Substitutions in a minibinder against a thioesterase domain-containing protein

The target, a thioesterase domain-containing protein from Pseudomonadota: MSKDFEQISIKPGFMKHNGGVLFRSISETEYEFKSIVNENHLNAAGITHGGYLSALVDAGAGTAAHRAAENAPCVTISLDLKFIGTTKVGDEIIGFTKIQKKTNTLVFLICHLQCKNKIIATASGVWKILKIKPSDLGPGG

The starting minibinder, 66 residues long: SFRKVGLTPEERAVLANQIPSFARWGDDVLEFIREDDEDSDDGSEDVEAFKDFVKTRRREIRELLQ

Folding the sequences together gives this model.
Amino acid sequence: MSKDFEQISIKPGFMKHNGGVLFRSISETEYEFKSIVNENHLNAAGITHGGYLSALVDAGAGTAAHRAAENAPCVTISLDLKFIGTTKVGDEIIGFTKIQKKTNTLVFLICHLQCKNKIIATASGVWKILKIKPSDLGPGG
Amino acid sequence: SFRKVGLTPEERAVLANQIPSFARWGDDVLEFIREDDEDSDDGSEDVEAFKDFVKTRRREIRELLQ
């Protein structure tokens, strides 16, 4: 039975403003996300902005880190991106994320972005697993 | 990579030119992890796990270049 994509990044904020992300779990360590490029994602040259690709990876791979951490809240510590190819309006970008290691406090992962079966970016990332009690969040979060 | 993707010569050149920046990224993150774990007397599981991650990822990047 194939797994369906679900919408993520639907709360008010940066990624909702930029169209949200479709996400699915493939296995305990493998996750996928996707997005379709629109004109709000472009740089001045008319190709997809590297900043948008960075945000897309952060949202999609960050959700994978969250799921790998048994739905504990996670924050991005560092993200290293290599931009390899370009995309433009109408292109579908698919992200493939693999959780390489998880400790009690950190998640290490890789992520490839592809379009039309060609790699357009590759990333390495570290997320911190937060040990936040409700009382530690304080008012407003 | 969990999904193998062929790179053109131009794409390989772009990725290869960024290997030194990945090494620096690894060093910077490792330093951060060490500082965060300074209250551990036996060293950090996180430090060793991250070193292994960097080693594995460097190998994977090199394989993408072949």

The site lies mostly on the target's strands, where nonpolar residues such as Ile84, Phe96, Phe108, Ile110 and Ile119 mix with lysines, serines and threonines. The binder meets it with an N-terminal loop and two helices. All structures and outcomes here are computed, not measured. Each design is made from and compared with the parent, the best design so far.

1. Does L7M push the binder's affinity up or down? Prediction: Up. Leu7, in the binder's N-terminal loop, rests against target Ile119. Met7 keeps that contact and also reaches target Ile84, so its longer, flexible side chain may cover this nonpolar patch better. Binder Ser1 also gains a backbone hydrogen bond to target Glu32. L7M is carried forward.

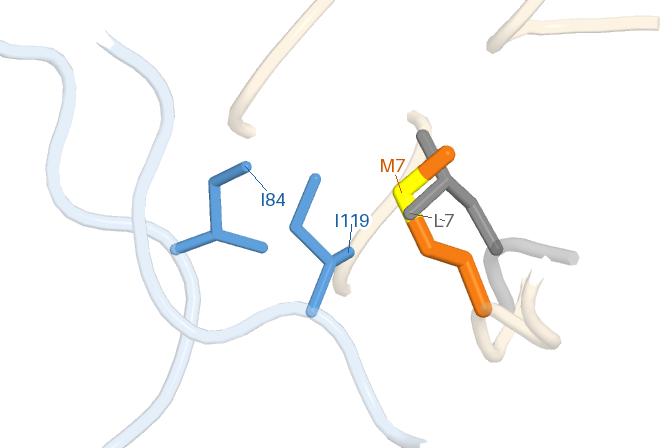
L7M beside target Ile84 and Ile119, with the old side chain gray, the new one orange and target residues blue. These views use one predicted model apiece and draw its polar contacts as dashes; the text follows the consensus of the predictions, so the two can differ.

2. What is the expected effect of S21E, D46Y and A49E together? Prediction: Greatly diminished binding. In the parent, Ser21 in helix 1 hydrogen-bonds to target Lys82. In helix 2, Asp46 hydrogen-bonds to target Thr103 and Thr105, and Ala49 fits against target Lys101 and Phe108. The new design cannot be placed reliably. Larger side chains may crowd these spots, but no one substitution can be blamed.

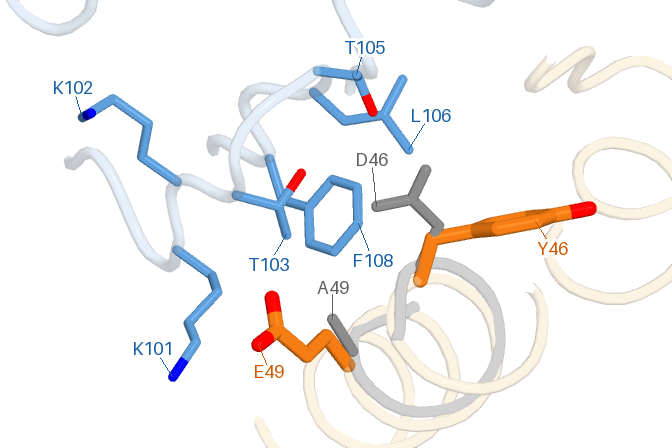
D46Y and A49E near target Lys101, Thr103, Thr105 and Phe108.

3. Does combining F2Y, M7A and F50L raise binding? Prediction: It doesn't; it lowers it sharply. The parent's loop sets Phe2 against target Phe96 and Ile110, and Met7 against target Ile84 and Ile119, while Phe50 in helix 2 meets target Phe108 and Val126. No dependable pose emerges. Lost nonpolar surface is a plausible cause, though this design cannot separate the three effects.

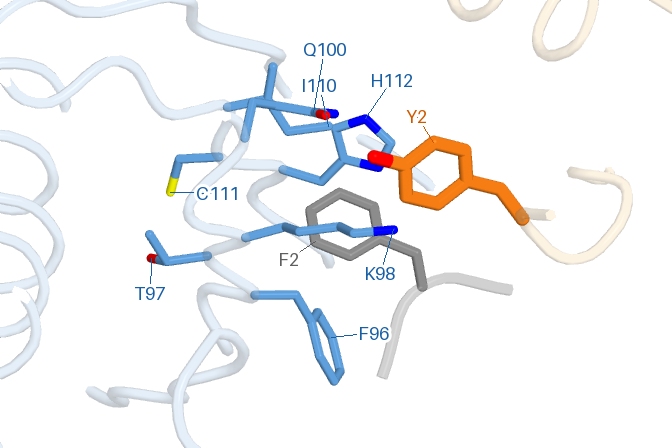
F2Y near target Phe96, Lys98, Ile110 and His112, with the design laid onto the parent's pose.

4. Would F50L alone bind any differently from the parent? Prediction: Yes, more weakly. The pose becomes uncertain, perhaps because leucine cannot fill the space that binder Phe50 occupies against target Phe108 and Val126. The loss is smaller than in design 3, suggesting that the loop changes added to the damage there.

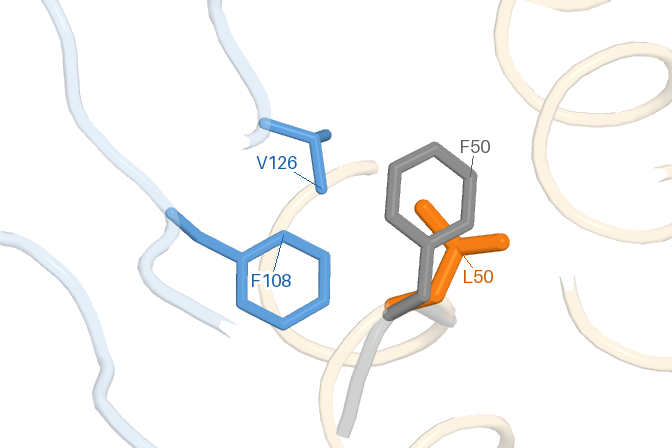
F50L beside target Phe108 and Val126.

5. In which direction, if any, does F53N move binding? Prediction: Steeply downward. Binder Phe53, in helix 2, lies across target Gln100, Phe108, Leu109, Ile110 and Ser124. Small, polar asparagine probably cannot replace that broad ring, and the model finds no convincing placement.

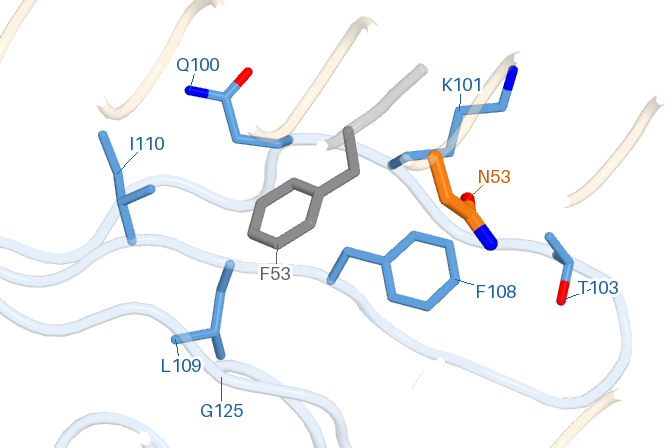
F53N near target Gln100, Phe108 and Ile110, with the design overlaid on the parent's pose.

6. Does R57E send affinity up or down? Prediction: Far down. From helix 2, binder Arg57 leans on target Ile110 and hydrogen-bonds to target Thr122, Ser124 and the Ala123 backbone. Glutamate is shorter, oppositely charged and unable to donate those bonds, which may explain why no reliable complex results.

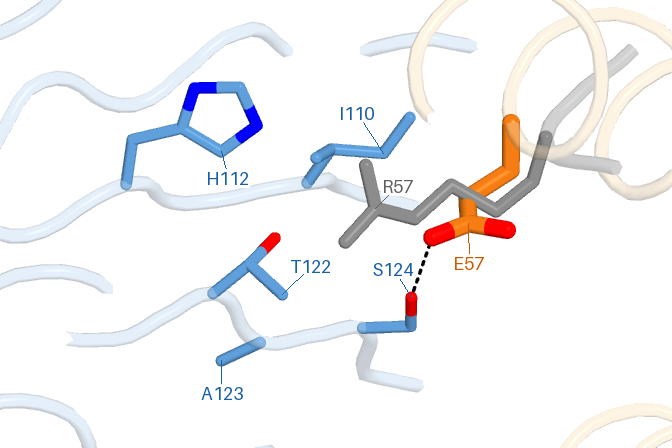
R57E beside target Ile110, Thr122, Ala123 and Ser124.

7. What effect is E11S expected to have? Prediction: Essentially none. Binder Glu11, in helix 1, touches target Ile84 and forms a salt bridge with target Lys118. Ser11 loses the bridge but still touches Ile84 and hydrogen-bonds to its backbone, while binder Gly6 gains backbone bonds with target Asn117 and Ile119. Gains and losses seem to cancel, and the parent keeps Glu11.

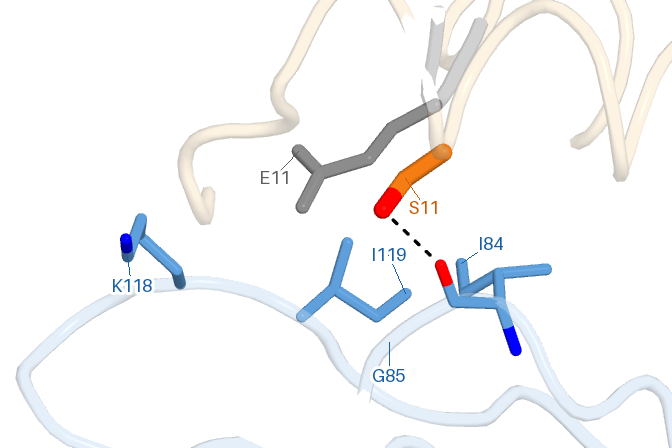
E11S near target Ile84, Lys118 and Ile119.

8. Does F2Y alone raise binding? Prediction: It doesn't; binding is flat. Binder Tyr2 retains contact with target Lys98, Ile110 and His112 but leaves target Phe96 and Thr97. Either aromatic ring appears adequate in this loop, making F2Y an unlikely sole cause of design 3's result. Phe2 stays.

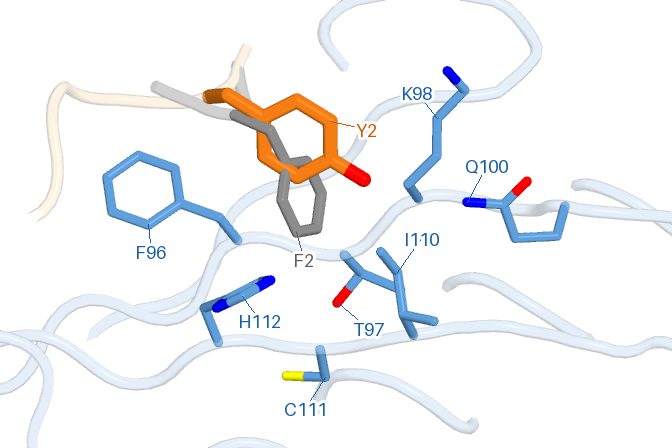
F2Y among target Phe96, Lys98, Ile110 and His112.

9. Would F53M bind differently from the parent? Prediction: Yes, much more weakly. Methionine keeps binder position 53 nonpolar, yet gives no trustworthy pose. The surface around target Phe108 and Ile110 seems to need a ring's size and flatness as well as its hydrophobicity.

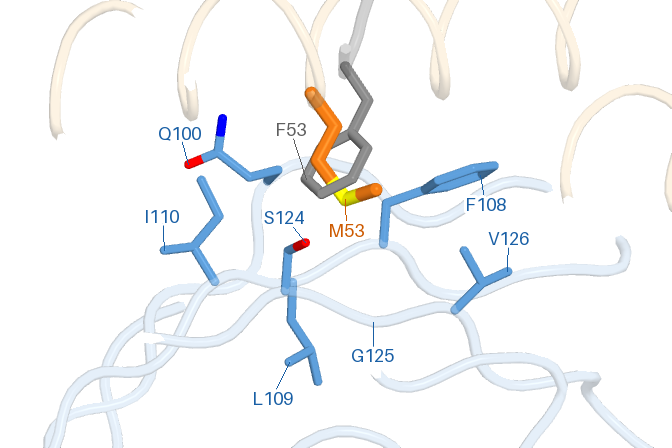
F53M beside target Gln100, Phe108, Ile110 and Ser124.

10. Which way, if any, does R3P shift binding? Prediction: Upward. Arg3, in the binder's loop, only grazes target Gln114, whereas Pro3 sits against target Phe96. Binder Val5 now meets target Gln114, and binder Ser1 switches its backbone bond from target Glu32 to Glu30. Proline may help by pairing with the aromatic ring and stiffening the loop. R3P joins the parent.

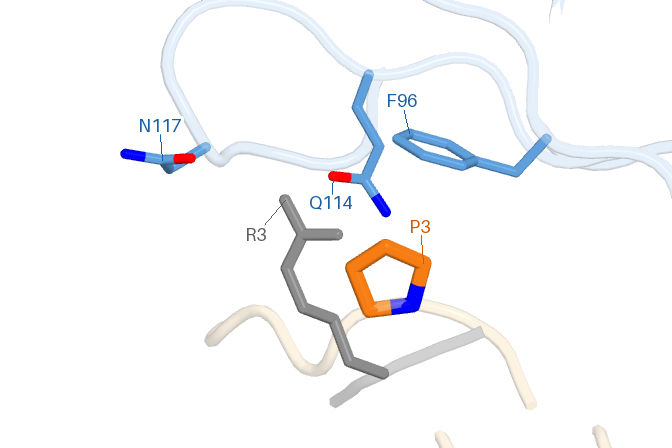
R3P near target Phe96, Gln114 and Asn117.

11. In this new parent, does R57E push affinity up or down? Prediction: Far down again. Binder Arg57 still touches target Ile110 and bonds to target Thr122 and Ser124 in the parent, and with Glu57 the placement is again doubtful. The revised loop apparently cannot make up for losing arginine.

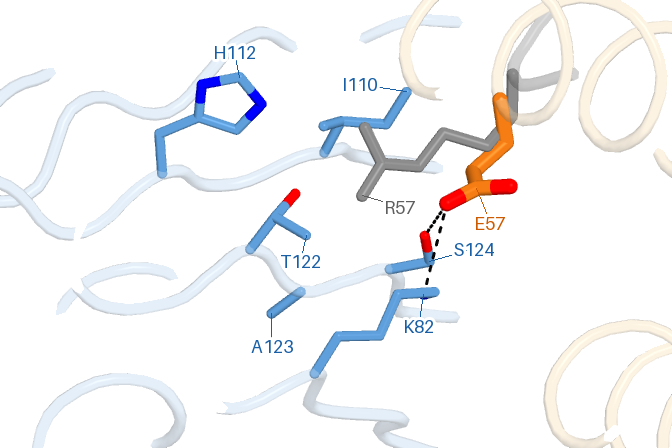
R57E near target Lys82, Ile110, Thr122 and Ser124.

12. What should F22K do to binding? Prediction: Diminish it. Binder Phe22, in helix 1, only brushes target Asp80, Lys82 and Ser124, and Lys22 makes no lasting contact. Nearby, binder Ser21 loses its bond to target Lys82, and binder Trp25 loses its hold on target Ser78. Phe22 may therefore matter by positioning its neighbours, and it stays.

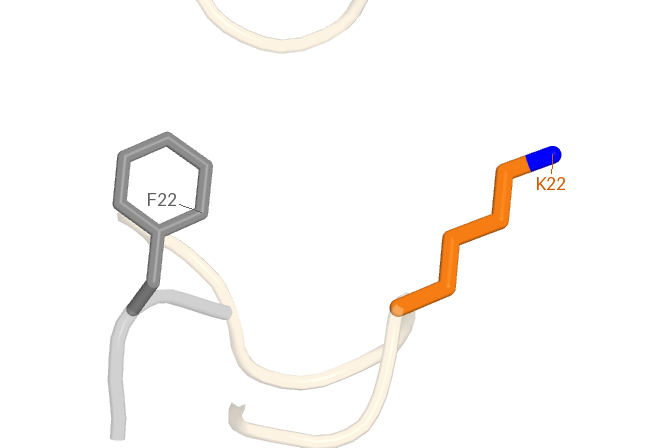
F22K, with the parent laid onto the new pose and no target residue near enough to draw.

13. Do P3E, V5P and F50L together raise binding? Prediction: They don't; they lower it greatly. In the parent's loop, Pro3 meets target Phe96, and Val5 meets target Gln114, Asn117 and Ile119. The new pose is too uncertain to interpret. F50L was already unfavorable alone, and disturbing the loop probably adds to that cost.

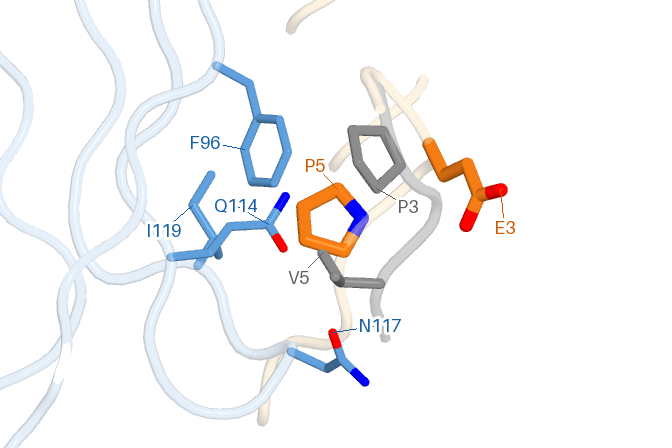
P3E and V5P near target Phe96, Gln114, Asn117 and Ile119.

14. Would F53A change how the binder holds the target? Prediction: Yes, it binds far more weakly. Alanine removes the ring that covers target Phe108 and Ile110, leaving no well-defined pose. Polar, flexible and small replacements have all fared badly, which points to binder Phe53 as an anchor.

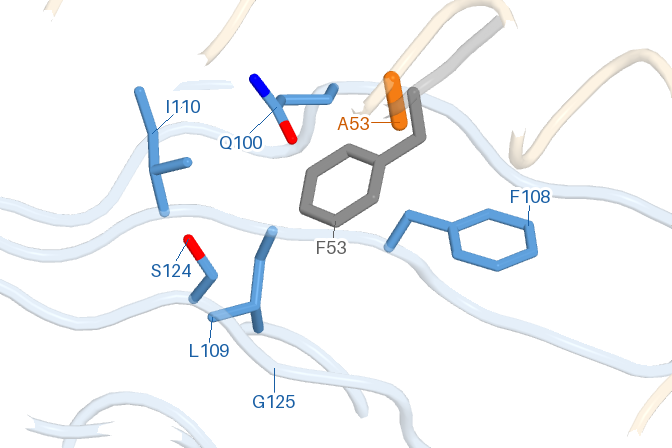
F53A beside target Gln100, Phe108, Ile110 and Ser124.

15. In which direction, if any, does V14K take binding? Prediction: Strongly upward. Binder Val14, in helix 1, scarcely reaches target Phe83 and Ile84, while Lys14 lies against both. No salt bridge appears, so the benefit plausibly comes from lysine's long hydrocarbon stem. Binder Arg57 also settles against target Thr122. V14K is carried forward.

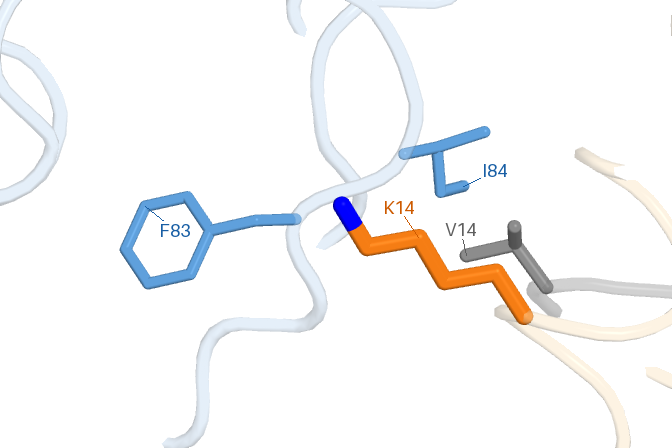
V14K beside target Phe83 and Ile84.

16. Do G6N, A23L and D46N together move affinity up or down? Prediction: Up. In the binder, Asn6 keeps the loop's backbone bond with target Asn117, and position 23 in helix 1 still has no regular target contact. Binder Asn46, like aspartate, bonds to target Thr103 and Thr105 and touches target Leu106. Binder Arg57 gains a bond to the target Ala123 backbone, while binder Pro3 loses one to target Gln114. These contacts do not clearly explain the gain, and no substitution can be credited alone. All three are kept.

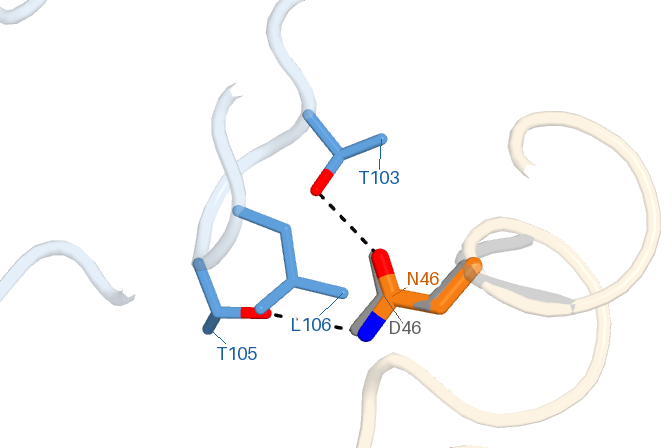
D46N beside target Thr103, Thr105 and Leu106.

17. What is the expected effect of D37M? Prediction: No appreciable change. Binder Asp37, in helix 1, has no consistent partner on the target. Met37 reaches target Leu106, and binder Met7 regains a lapsed contact with target Ile84, but binder Glu45 parts from target Thr103. An added nonpolar contact seems no guarantee of improvement, and Asp37 stays.

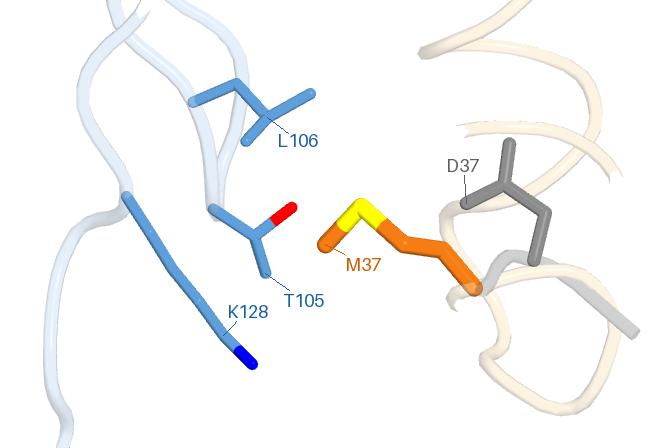
D37M near target Thr105, Leu106 and Lys128.

18. Would L64F bind any differently from the parent? Prediction: Yes, more weakly. Near the end of binder helix 2, both side chains touch target His112 and Ile119. Despite gains elsewhere, binder Glu45, Ala49 and Arg57 lose packing against target Thr103, Phe108 and Thr122, respectively. The bulkier ring may nudge the whole helix out of place, and Leu64 stays.

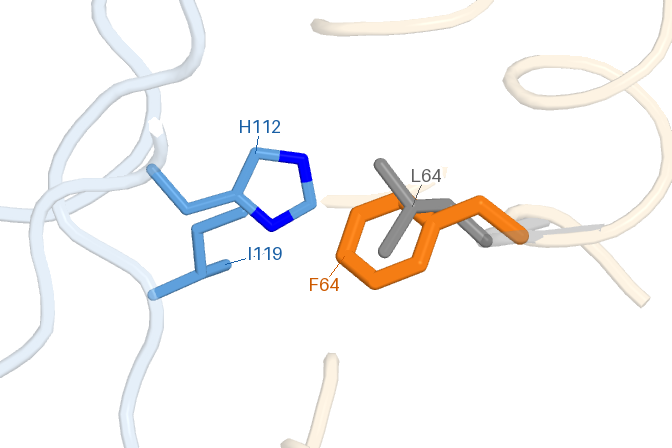
L64F beside target His112 and Ile119.

Design 16 is the best overall. It carries R3P, G6N, L7M, V14K, A23L and D46N, and is predicted to bind far better than the start, with a confidently modelled interface.

Its sequence: SFPKVNMTPEERAKLANQIPSFLRWGDDVLEFIREDDEDSDDGSENVEAFKDFVKTRRREIRELLQ

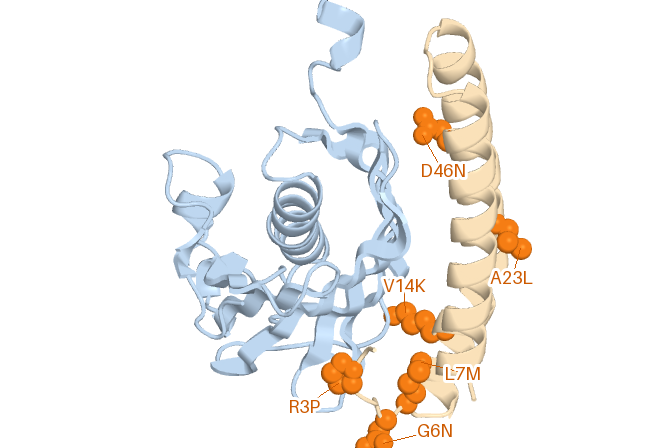
The final complex, with the target pale blue, the binder pale orange and side chains that differ from the start as orange spheres.

What does this target want from a binder? In helix 2, the predictions favor aromatic Phe50 and Phe53 over target Phe108, Ile110 and Val126, with Arg57 donating hydrogen bonds around target Thr122 and Ser124. Binder position 46 accepts aspartate or asparagine against the target's threonines. In helix 1, they favor the reach of Lys14 toward target Phe83 and Ile84, along with Phe22, which seems to support binder Ser21 and Trp25. In the loop, they favor an aromatic residue at position 2, Pro3 against target Phe96 and Met7 beside target Ile119.

The predictions argue against replacing the binder's rings at 50 or 53 with smaller or nonaromatic side chains, reversing the charge at 57, putting lysine at 22 or enlarging Leu64 to phenylalanine.